# Designing a minibinder for a putative plant gamma-glutamylcyclotransferase

The starting design is an 82-residue minibinder set against a putative gamma-glutamylcyclotransferase from seed plants.

Target sequence: MAIGATSLQFHNVFVYGTLMADEVVNVLLNRVPPCSPAVLQGYRRHSIRGRVYPAIVPAENNSVNGKVIRDLTDYEMDLFDEFEDVEYVRTLEEVIVLGNETQQNGSDQLKAHTYVWADANDENLYGEWNFKEWKDVHMNDFLKMCESFIADFKELRVTRRVPIYETFFEHKP

Starting binder: MEFPFFFLPEEASPEAQRELLEDIIRVLREELERLGIDPYSDEFYERYKRIVYELKREHGFLVIGPGAVTRKSYREVIERIL

Predicted starting complex, target first:
């Protein structure tokens, strides 16, 4: 019997920016998991000065349109955590899944991780981020960056099995 | 000297790139002295990434995404501070 299978638990992630592009998800994960349009309440999506990608921060009476990506493995969550890095904090929220017309007065809600900007009072946040504009202007360069990230991410996980000091010490003057 | 960062704007002059690199090296050297941790540790790599993103913004470079900072650029910069 298989014990301790790493994918016994699957995760959902609400994405609101560059990860809404299937092309980006496919480069990062080598697949496009099941996804649906969704809404996250209590947040507002902003542009960030000097960056082409967006951020969300808490904001009462506001909501963010995005999508929920389902069936993510622990490995894929680690990848997203590394990809979003230190600028974001992963937070578990409830999101409203759209497109289910069988619901009468309720909404299809599900818990999903989302990446919230770490500094909610960041003065560099401004305006409203535009997905279509990003996709038209920046996505190709973003995809090249994603390819570089994946090569580095895979290399990092391999070197964690081998002591890195052998590599660094061989290059010491 | 080859610039160690991927995805800088095409219009960035060699002088602007050099100024950014010099600031990155200066801040990292100060941080290493302050913390006294292993410069080849994952902890210091995380700090390196944060410093690069912040200084790119301060120098007016457009940041395409979080993956623009690589282990290769880290090793090249670290060798200059040691």
């Amino acid at each position: 019997m298989a014990i301790g299978a790493t994918s016994l638990q699957f995760h959902n992630v609400f994405v609101y920016g560059t990860l809404m592009a299937d092309e980006v998800v496919n480069v990062l994960l080598n697949r496009v998991p099941p996804c649906s349009p969704a809404v996250l309440q209590g947040y507002r999506r902003h542009s960030i000065r000097g960056r082409v990608y967006p951020a969300i921060v808490p904001a009462e009476n506001n909501s963010v349109n995005g999508k929920v990506i389902r069936d993510l493995t622990d490995y894929e969550m680690d990848l997203f955590d590394e990809f979003e890095d230190v600028e974001y904090v992963r937070t578990l929220e409830e999101v409203i899944v759209l497109g289910n017309e069988t619901q009468q007065n309720g909404s299809d809600q599900l818990k999903a991780h989302t990446y919230v900007w770490a500094d909610a009072n960041d003065e560099n946040l401004y305006g409203e981020w535009n997905f279509k504009e990003w996709k038209d202007v920046h996505m190709n360069d973003f995809l090249k960056m994603c390819e570089s990230f994946i090569a580095d991410f895979k290399e990092l996980r391999v070197t964690r099995r081998v002591p890195i000091y052998e590599t660094f010490f061989e290059h010491k003057p | 000297m080859e610039f160690p960062f991927f995805f800088l704007p095409e219009e960035a002059s060699p002088e602007a790139q050099r100024e950014l690199l010099e600031d990155i090296i200066r801040v990292l050297r100060e941080e290493l002295e302050r913390l006294g941790i292993d410069p080849y540790s994952d902890e210091f790599y995380e700090r390196y990434k944060r410093i690069v993103y912040e200084l790119k913004r301060e120098h007016g470079f457009l940041v395409i995404g979080p993956g623009a900072v690589t282990r290769k650029s880290y090793r090249e910069v670290i060798e200059r501070i040691l």

The binder's central loop runs along a target loop, with Val63 making backbone hydrogen bonds to target Gly50 and Val52. Binder Ile64 and Pro66 pack nearby, flanked by the N-terminal loop and the second and third helices. All structures and binding effects here are computed and would need experiments to confirm them.

Each step changes the reference, the best design so far. Residues belong to the binder unless assigned to the target.

## The central loop and its flanks

What does V63A/R71H do, given that Val63 packs on target Arg51 and Arg71 contacts target Asp152?

Prediction: It scores level with the reference and is not kept. Ala63 loses the packing but retains both backbone bonds, which need no large side chain. His71 keeps a backbone bond to target Asp152 and packs on target Leu156 and Ile164.

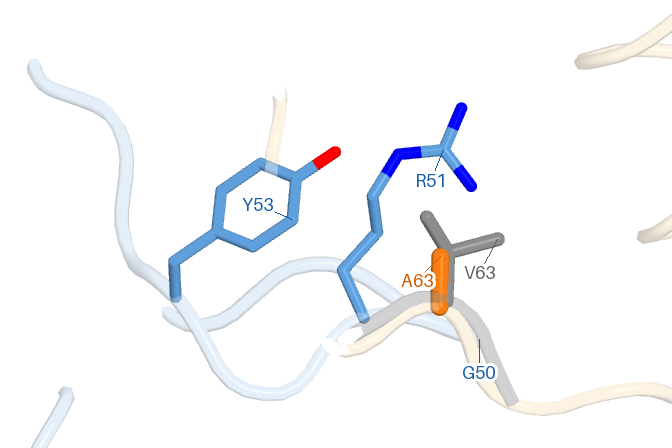
V63A near target Gly50, Arg51 and Tyr53, with the old side chain gray, the new one orange and target residues blue. Here and below, any dashes link polar atoms that lie close in one sampled model; the text counts only contacts that most of the models share.

How does F7S/I64M/P66S fare, when Phe7 rests on target Lys144 and Met145, Ile64 on target Asp141 and Phe142, and Pro66 on target Tyr53 and Phe83?

Prediction: Predicted affinity holds steady, and the reference stays. Ser7 makes little contact, Met64 reaches target Val52, Asp141 and Met145, and Ser66 hydrogen-bonds to target Glu84 and Glu87. Polar bonds may offset the lost aromatic contacts.

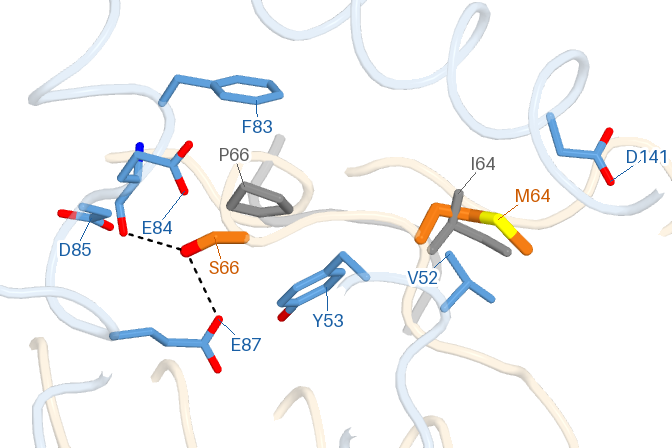
P66S and I64M amid target Val52, Tyr53, Phe83, Glu84, Glu87 and Asp141.

What follows from F7M/L62F, which replaces Phe7 again along with Leu62, a neighbor of target Gly50 and Val52?

Prediction: The pair scores below the reference, with no reliable placement. A rigid ring at 62 may fit poorly beside the paired backbones, but neither change is isolated.

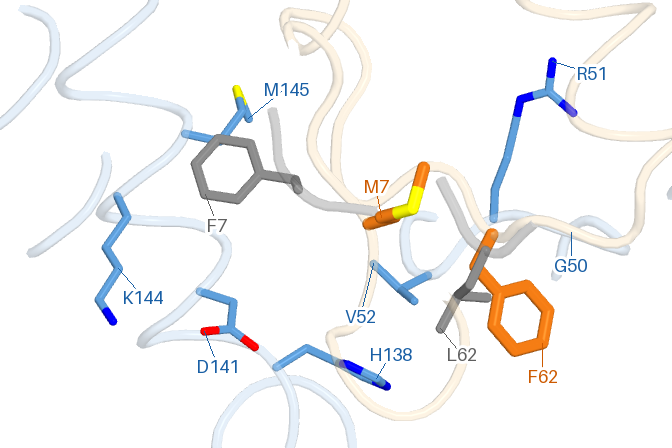
L62F and F7M with target Gly50, Arg51, Val52, Lys144 and Met145.

And F7V/D42Q/R50Y, where, besides Phe7, the old residues only graze the target, Asp42 at its Arg160 and Arg50 at its Val86?

Prediction: The predicted loss is large, and the binding mode is uncertain. The old contacts do not explain so steep a drop.

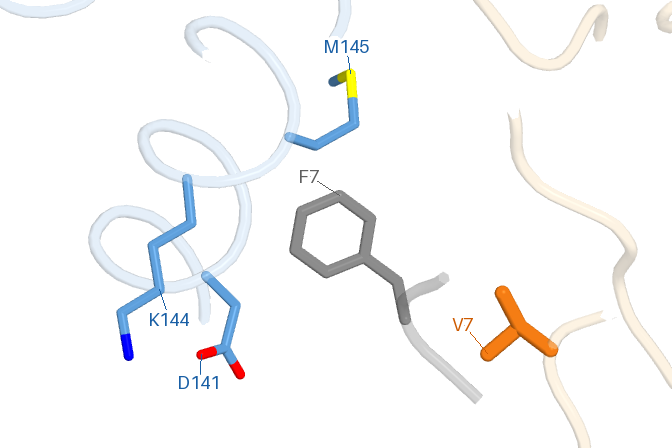
F7V laid onto the earlier pose, by target Asp141, Lys144 and Met145.

What about V63A/P66V, altering the residues against target Arg51, Tyr53 and Phe83?

Prediction: It is expected to reduce affinity sharply, and no dependable pose emerges. Since V63A was tolerated earlier, suspicion falls on Val66, whose branched side chain may distort the loop.

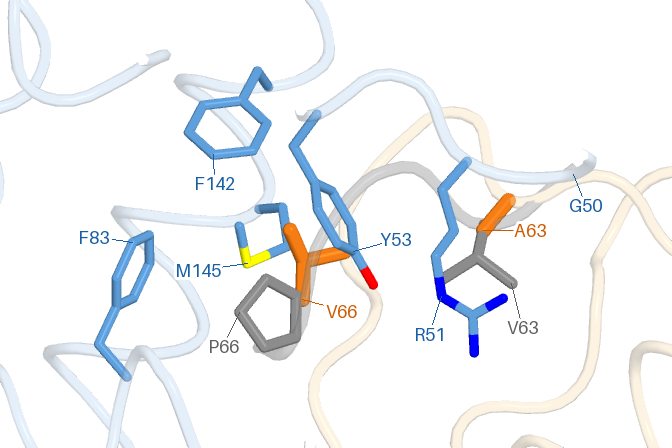
P66V and V63A near target Arg51, Tyr53, Phe83 and Phe142.

How does R57Y/A68I compare, with Arg57 near the like charge of target Arg51 and Ala68 brushing target Met145?

Prediction: It scores far below the reference and cannot be placed with confidence. Added bulk at either site may outweigh any relief from repulsion.

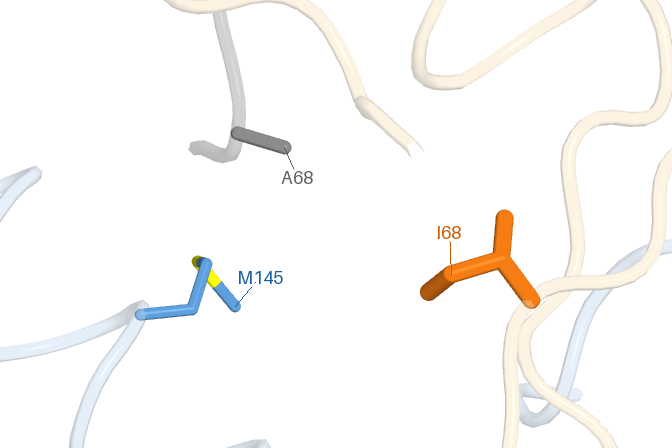
A68I laid onto the earlier pose, beside target Met145.

## The second helix and neighboring loops

What comes of Y40R/R50Y/R71Q, where Tyr40 has no steady partner, Arg50 skims target Val86 and Arg71 meets target Asp152?

Prediction: There is no clear difference, so the reference stands. Arg40 stays unengaged, Tyr50 packs on target Glu87 and Gln71 on target Leu156, while Phe7 leaves target Met145. These exchanges may cancel out.

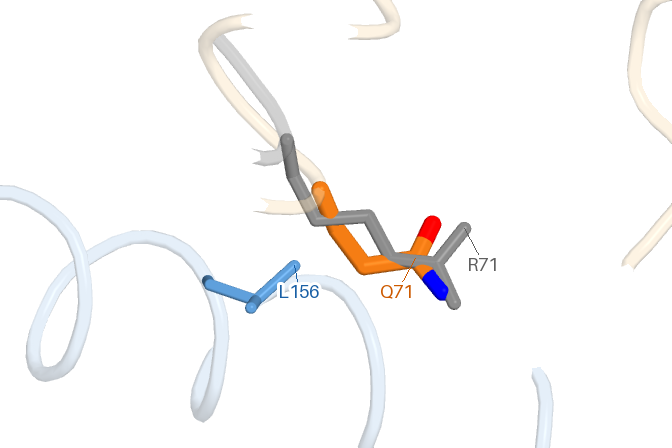
R71Q by target Leu156, with the old binder laid onto the new pose.

What is the effect of Y53A/R57H, given Tyr53's faint contact with target Arg51, Asp85 and Glu87, and Arg57's closeness to target Arg51?

Prediction: The pair scores about even and is set aside. Both new residues hardly reach the target, though Tyr45 gains a hydrogen bond to target Asp85. Removing the like charge is apparently not enough here.

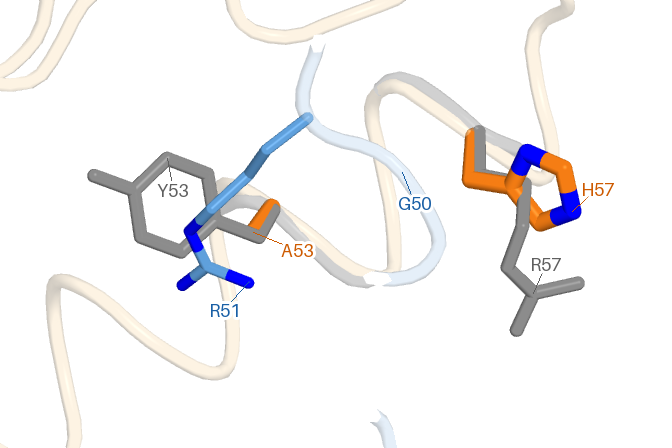
R57H and Y53A by target Gly50 and Arg51, with the old binder laid onto the new pose.

What happens with D42N/P66A/R71Y, replacing residues that graze target Arg160, pack on target Tyr53 and Phe83, and bond to target Asp152, respectively?

Prediction: Predicted affinity decreases, and the pose is unresolved. Alanine offers neither proline's ring nor serine's hydroxyl, which may matter, though the other changes could contribute.

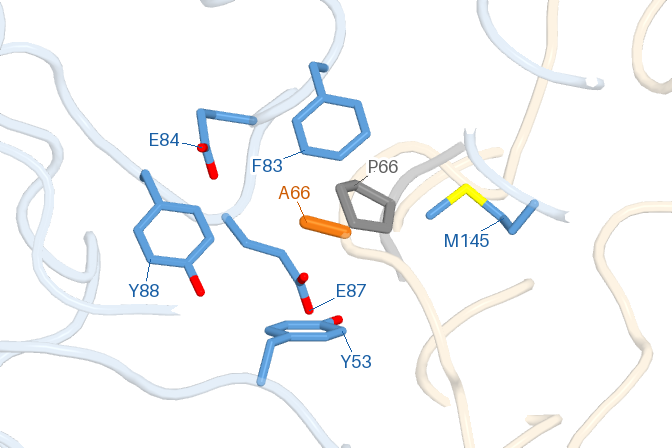
P66A among target Tyr53, Phe83, Glu84 and Glu87.

How does K49T/L62M fare, when Lys49 forms a salt bridge with target Asp85 and Leu62 lies on target Gly50 and Val52?

Prediction: It is predicted to stabilize the complex and becomes the reference. Thr49 packs on target Val86, Tyr45 hydrogen-bonds to target Asp85, and Met62 adds contact with target Arg51. Flexible methionine may follow this loop more closely, while tyrosine may compensate for the lost bridge.

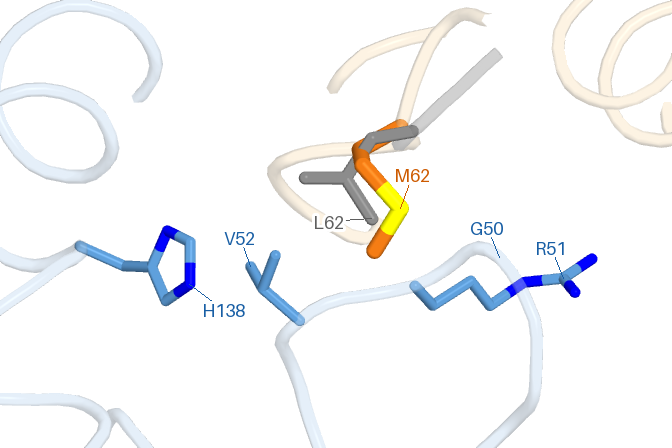
L62M with target Gly50, Arg51, Val52 and His138.

What does Y45F/Y53H/G67E do, with Tyr45 bonded to target Asp85, Tyr53 against target Arg51 and Glu87, and Gly67 bonded backbone to backbone with target Phe83?

Prediction: A large predicted loss follows, without a trustworthy pose. Phe45 lacks the bonding hydroxyl, and Glu67 could both strain the loop and repel the target's nearby acids.

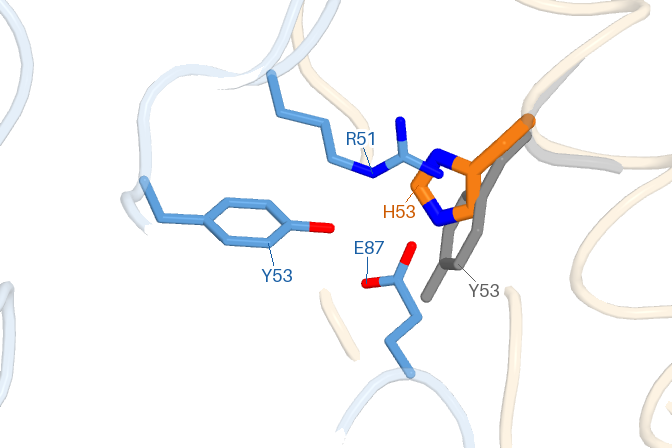
Y53H laid onto the earlier pose, near target Arg51, Tyr53 and Glu87.

And F7P/Y53K/R57Q, where Phe7 now touches target Asp141, Tyr53 target Arg51 and Glu87, and Arg57 target Gly50 and Asn124 while still near target Arg51?

Prediction: Predicted affinity increases, and all three changes carry forward. Lys53 forms a salt bridge with target Glu87, and neutral Gln57 removes the like-charge pairing. Pro7 has no steady contact, but Ile64 gains target Val52 and Met145. Better charge matching is a plausible reason.

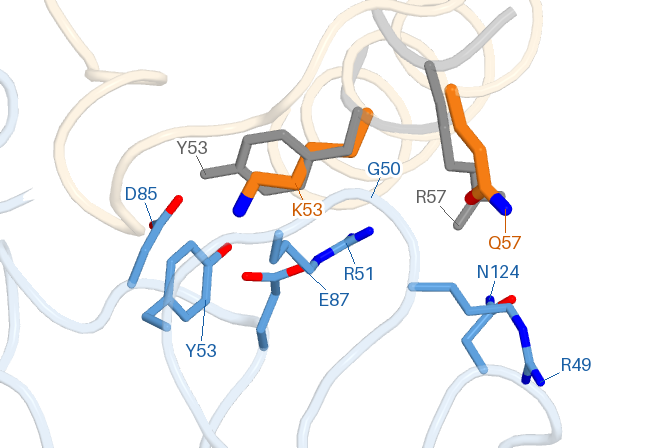
Y53K and R57Q with target Arg49, Arg51, Asp85, Glu87 and Asn124.

## The target's acidic loop and the binder's third helix

What follows from K53R/P66M, given Lys53's bridge to target Glu87 and Pro66's seat on target Tyr53, Phe83 and Glu84?

Prediction: The pair is predicted to destabilize the complex strongly. Arg53 loses the bridge and sits near the like charge of target Arg51, while Met66 only brushes target Met145. Either lost anchor could be responsible.

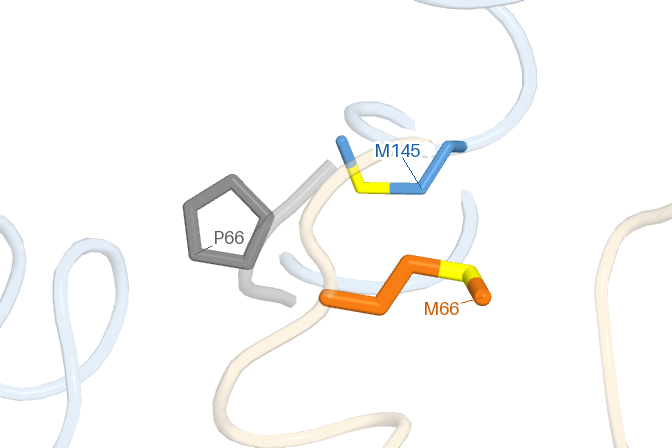
P66M by target Met145, with the old binder laid onto the new pose.

What about K53E/V69K/R71L, where Lys53 and Arg71 form salt bridges with target Glu87 and Glu82, and Val69 grazes target Asp85?

Prediction: It scores far below the reference, with no settled placement. Neither bridge can form, and Glu53 would probably face a repelling acid.

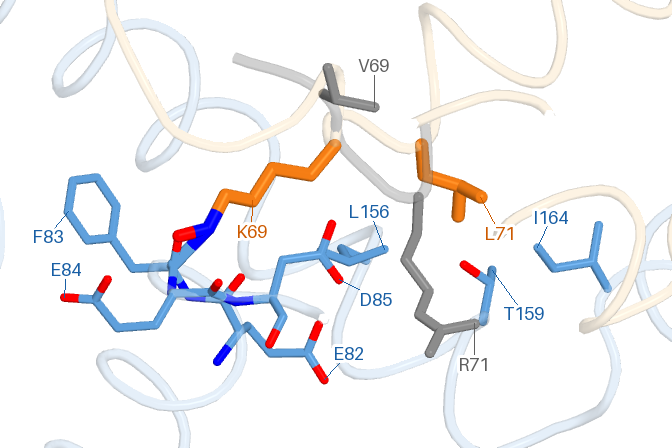
R71L and V69K near target Glu82, Asp85, Leu156 and Ile164.

How does R71H/R75K compare, when Arg71 pairs with target Glu82 and Arg75 has no lasting contact?

Prediction: It is expected to reduce affinity. His71 contacts target Asp152, Leu156 and Ile164, and Lys75 packs on target Phe168. Histidine was tolerated earlier, but now it removes a salt bridge, which may explain the difference.

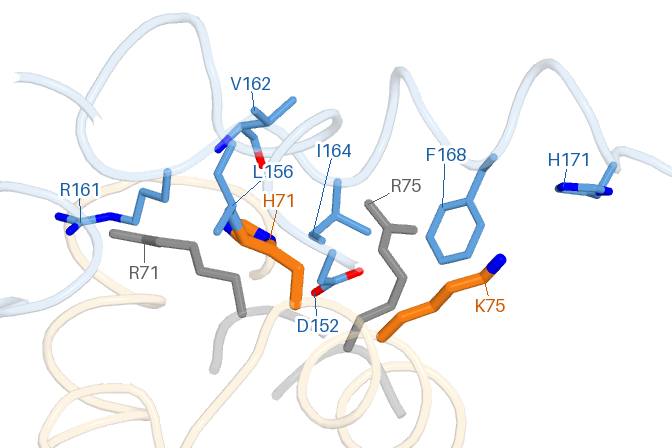
R71H and R75K with target Asp152, Leu156, Ile164 and Phe168.

## The edges of the interface

What is the effect of P9G/E46N, with Pro9 on target Asp141 and Glu46 on target Val86?

Prediction: This is a predicted gain and becomes the reference. Gly9 and Phe6 lack steady contacts, but Asn46 stays on target Val86, Arg50 joins it, and Thr49 hydrogen-bonds to target Asp85. Removing a negative charge may let the helix settle against the acidic loop.

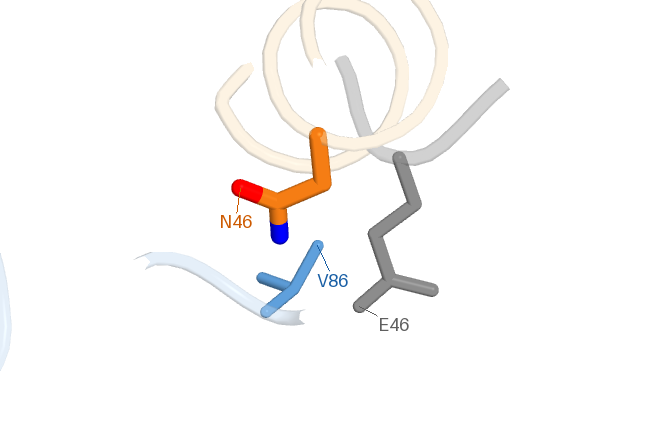
E46N beside target Val86.

What comes of Y48M/K72N/Y74M, where neither tyrosine steadily touches the target and Lys72 has a backbone bond to target Asp152?

Prediction: Predicted affinity decreases sharply. Asn72 still bonds to target Asp152 and the methionines stay unengaged, but Gln57 and Arg71 lose hydrogen bonds to target Asn124 and Asp152. The tyrosines may support the binder's own fold.

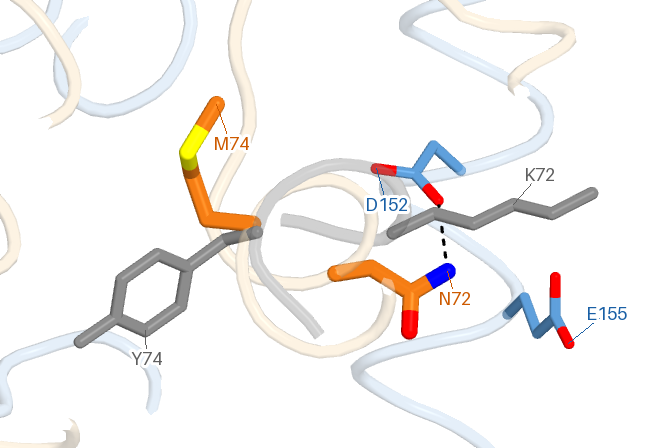
K72N and Y74M with target Asp152 and Glu155.

How does F6R/Y48M fare, when neither Phe6 nor Tyr48 has a steady target partner?

Prediction: It scores far below the reference. The new residues remain unengaged, yet the pose shifts, costing Gly67 its bond to target Phe83 and Thr49 its packing on target Asp85. Y48M appears in both this loss and the previous one, suggesting a structural role for Tyr48 without proving it.

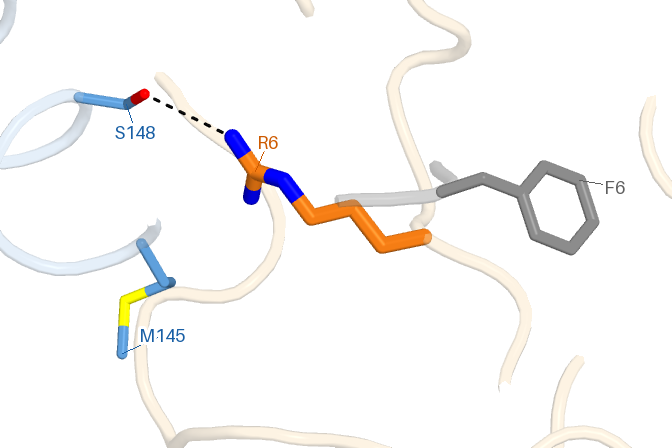
F6R near target Met145 and Ser148.

## What the target wants

The best design carries F7P/P9G/E46N/K49T/Y53K/R57Q/L62M and scores far above the start, with a confidently modelled interface.

Final binder: MEFPFFPLGEEASPEAQRELLEDIIRVLREELERLGIDPYSDEFYNRYTRIVKELKQEHGFMVIGPGAVTRKSYREVIERIL

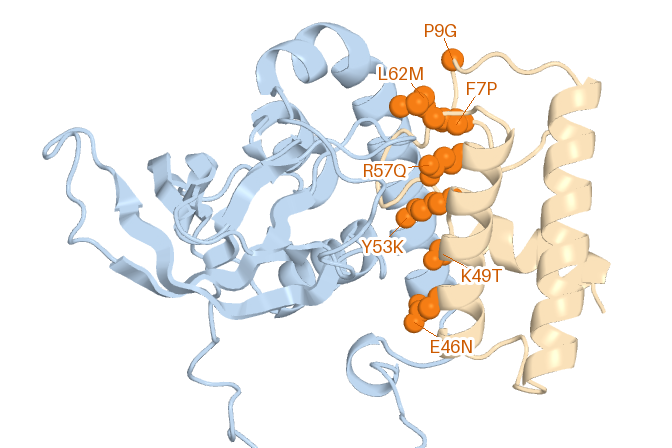
The final complex, with the target pale blue, the binder pale orange and side chains that differ from the start as orange spheres.

The predictions favor a central loop whose backbone pairs with target Gly50 and Val52 through position 63, and with target Phe83 through Gly67. Around it they favor flexible, hydrophobic Met62, a nonpolar residue at 64, and Pro66 against target Tyr53, Phe83 and Phe142. Serine at 66 is tolerated, whereas designs with valine, alanine or methionine there all score lower.

The favored partners for the target's acids are Lys53 for Asp85 and Glu87, Arg71 for Glu82, and small, polar Thr49 for Asp85. Neutral Asn46 sits by that acidic loop, neutral Gln57 hydrogen-bonds to target Arg51 and Asn124, and backbone bonds from 71 and 72 hold target Asp152.

The predictions argue against acids facing the acidic loop, arginine beside target Arg51, added bulk at 67 or 68, and replacing Tyr48. Because the changes came in groups, each single-position preference remains an inference.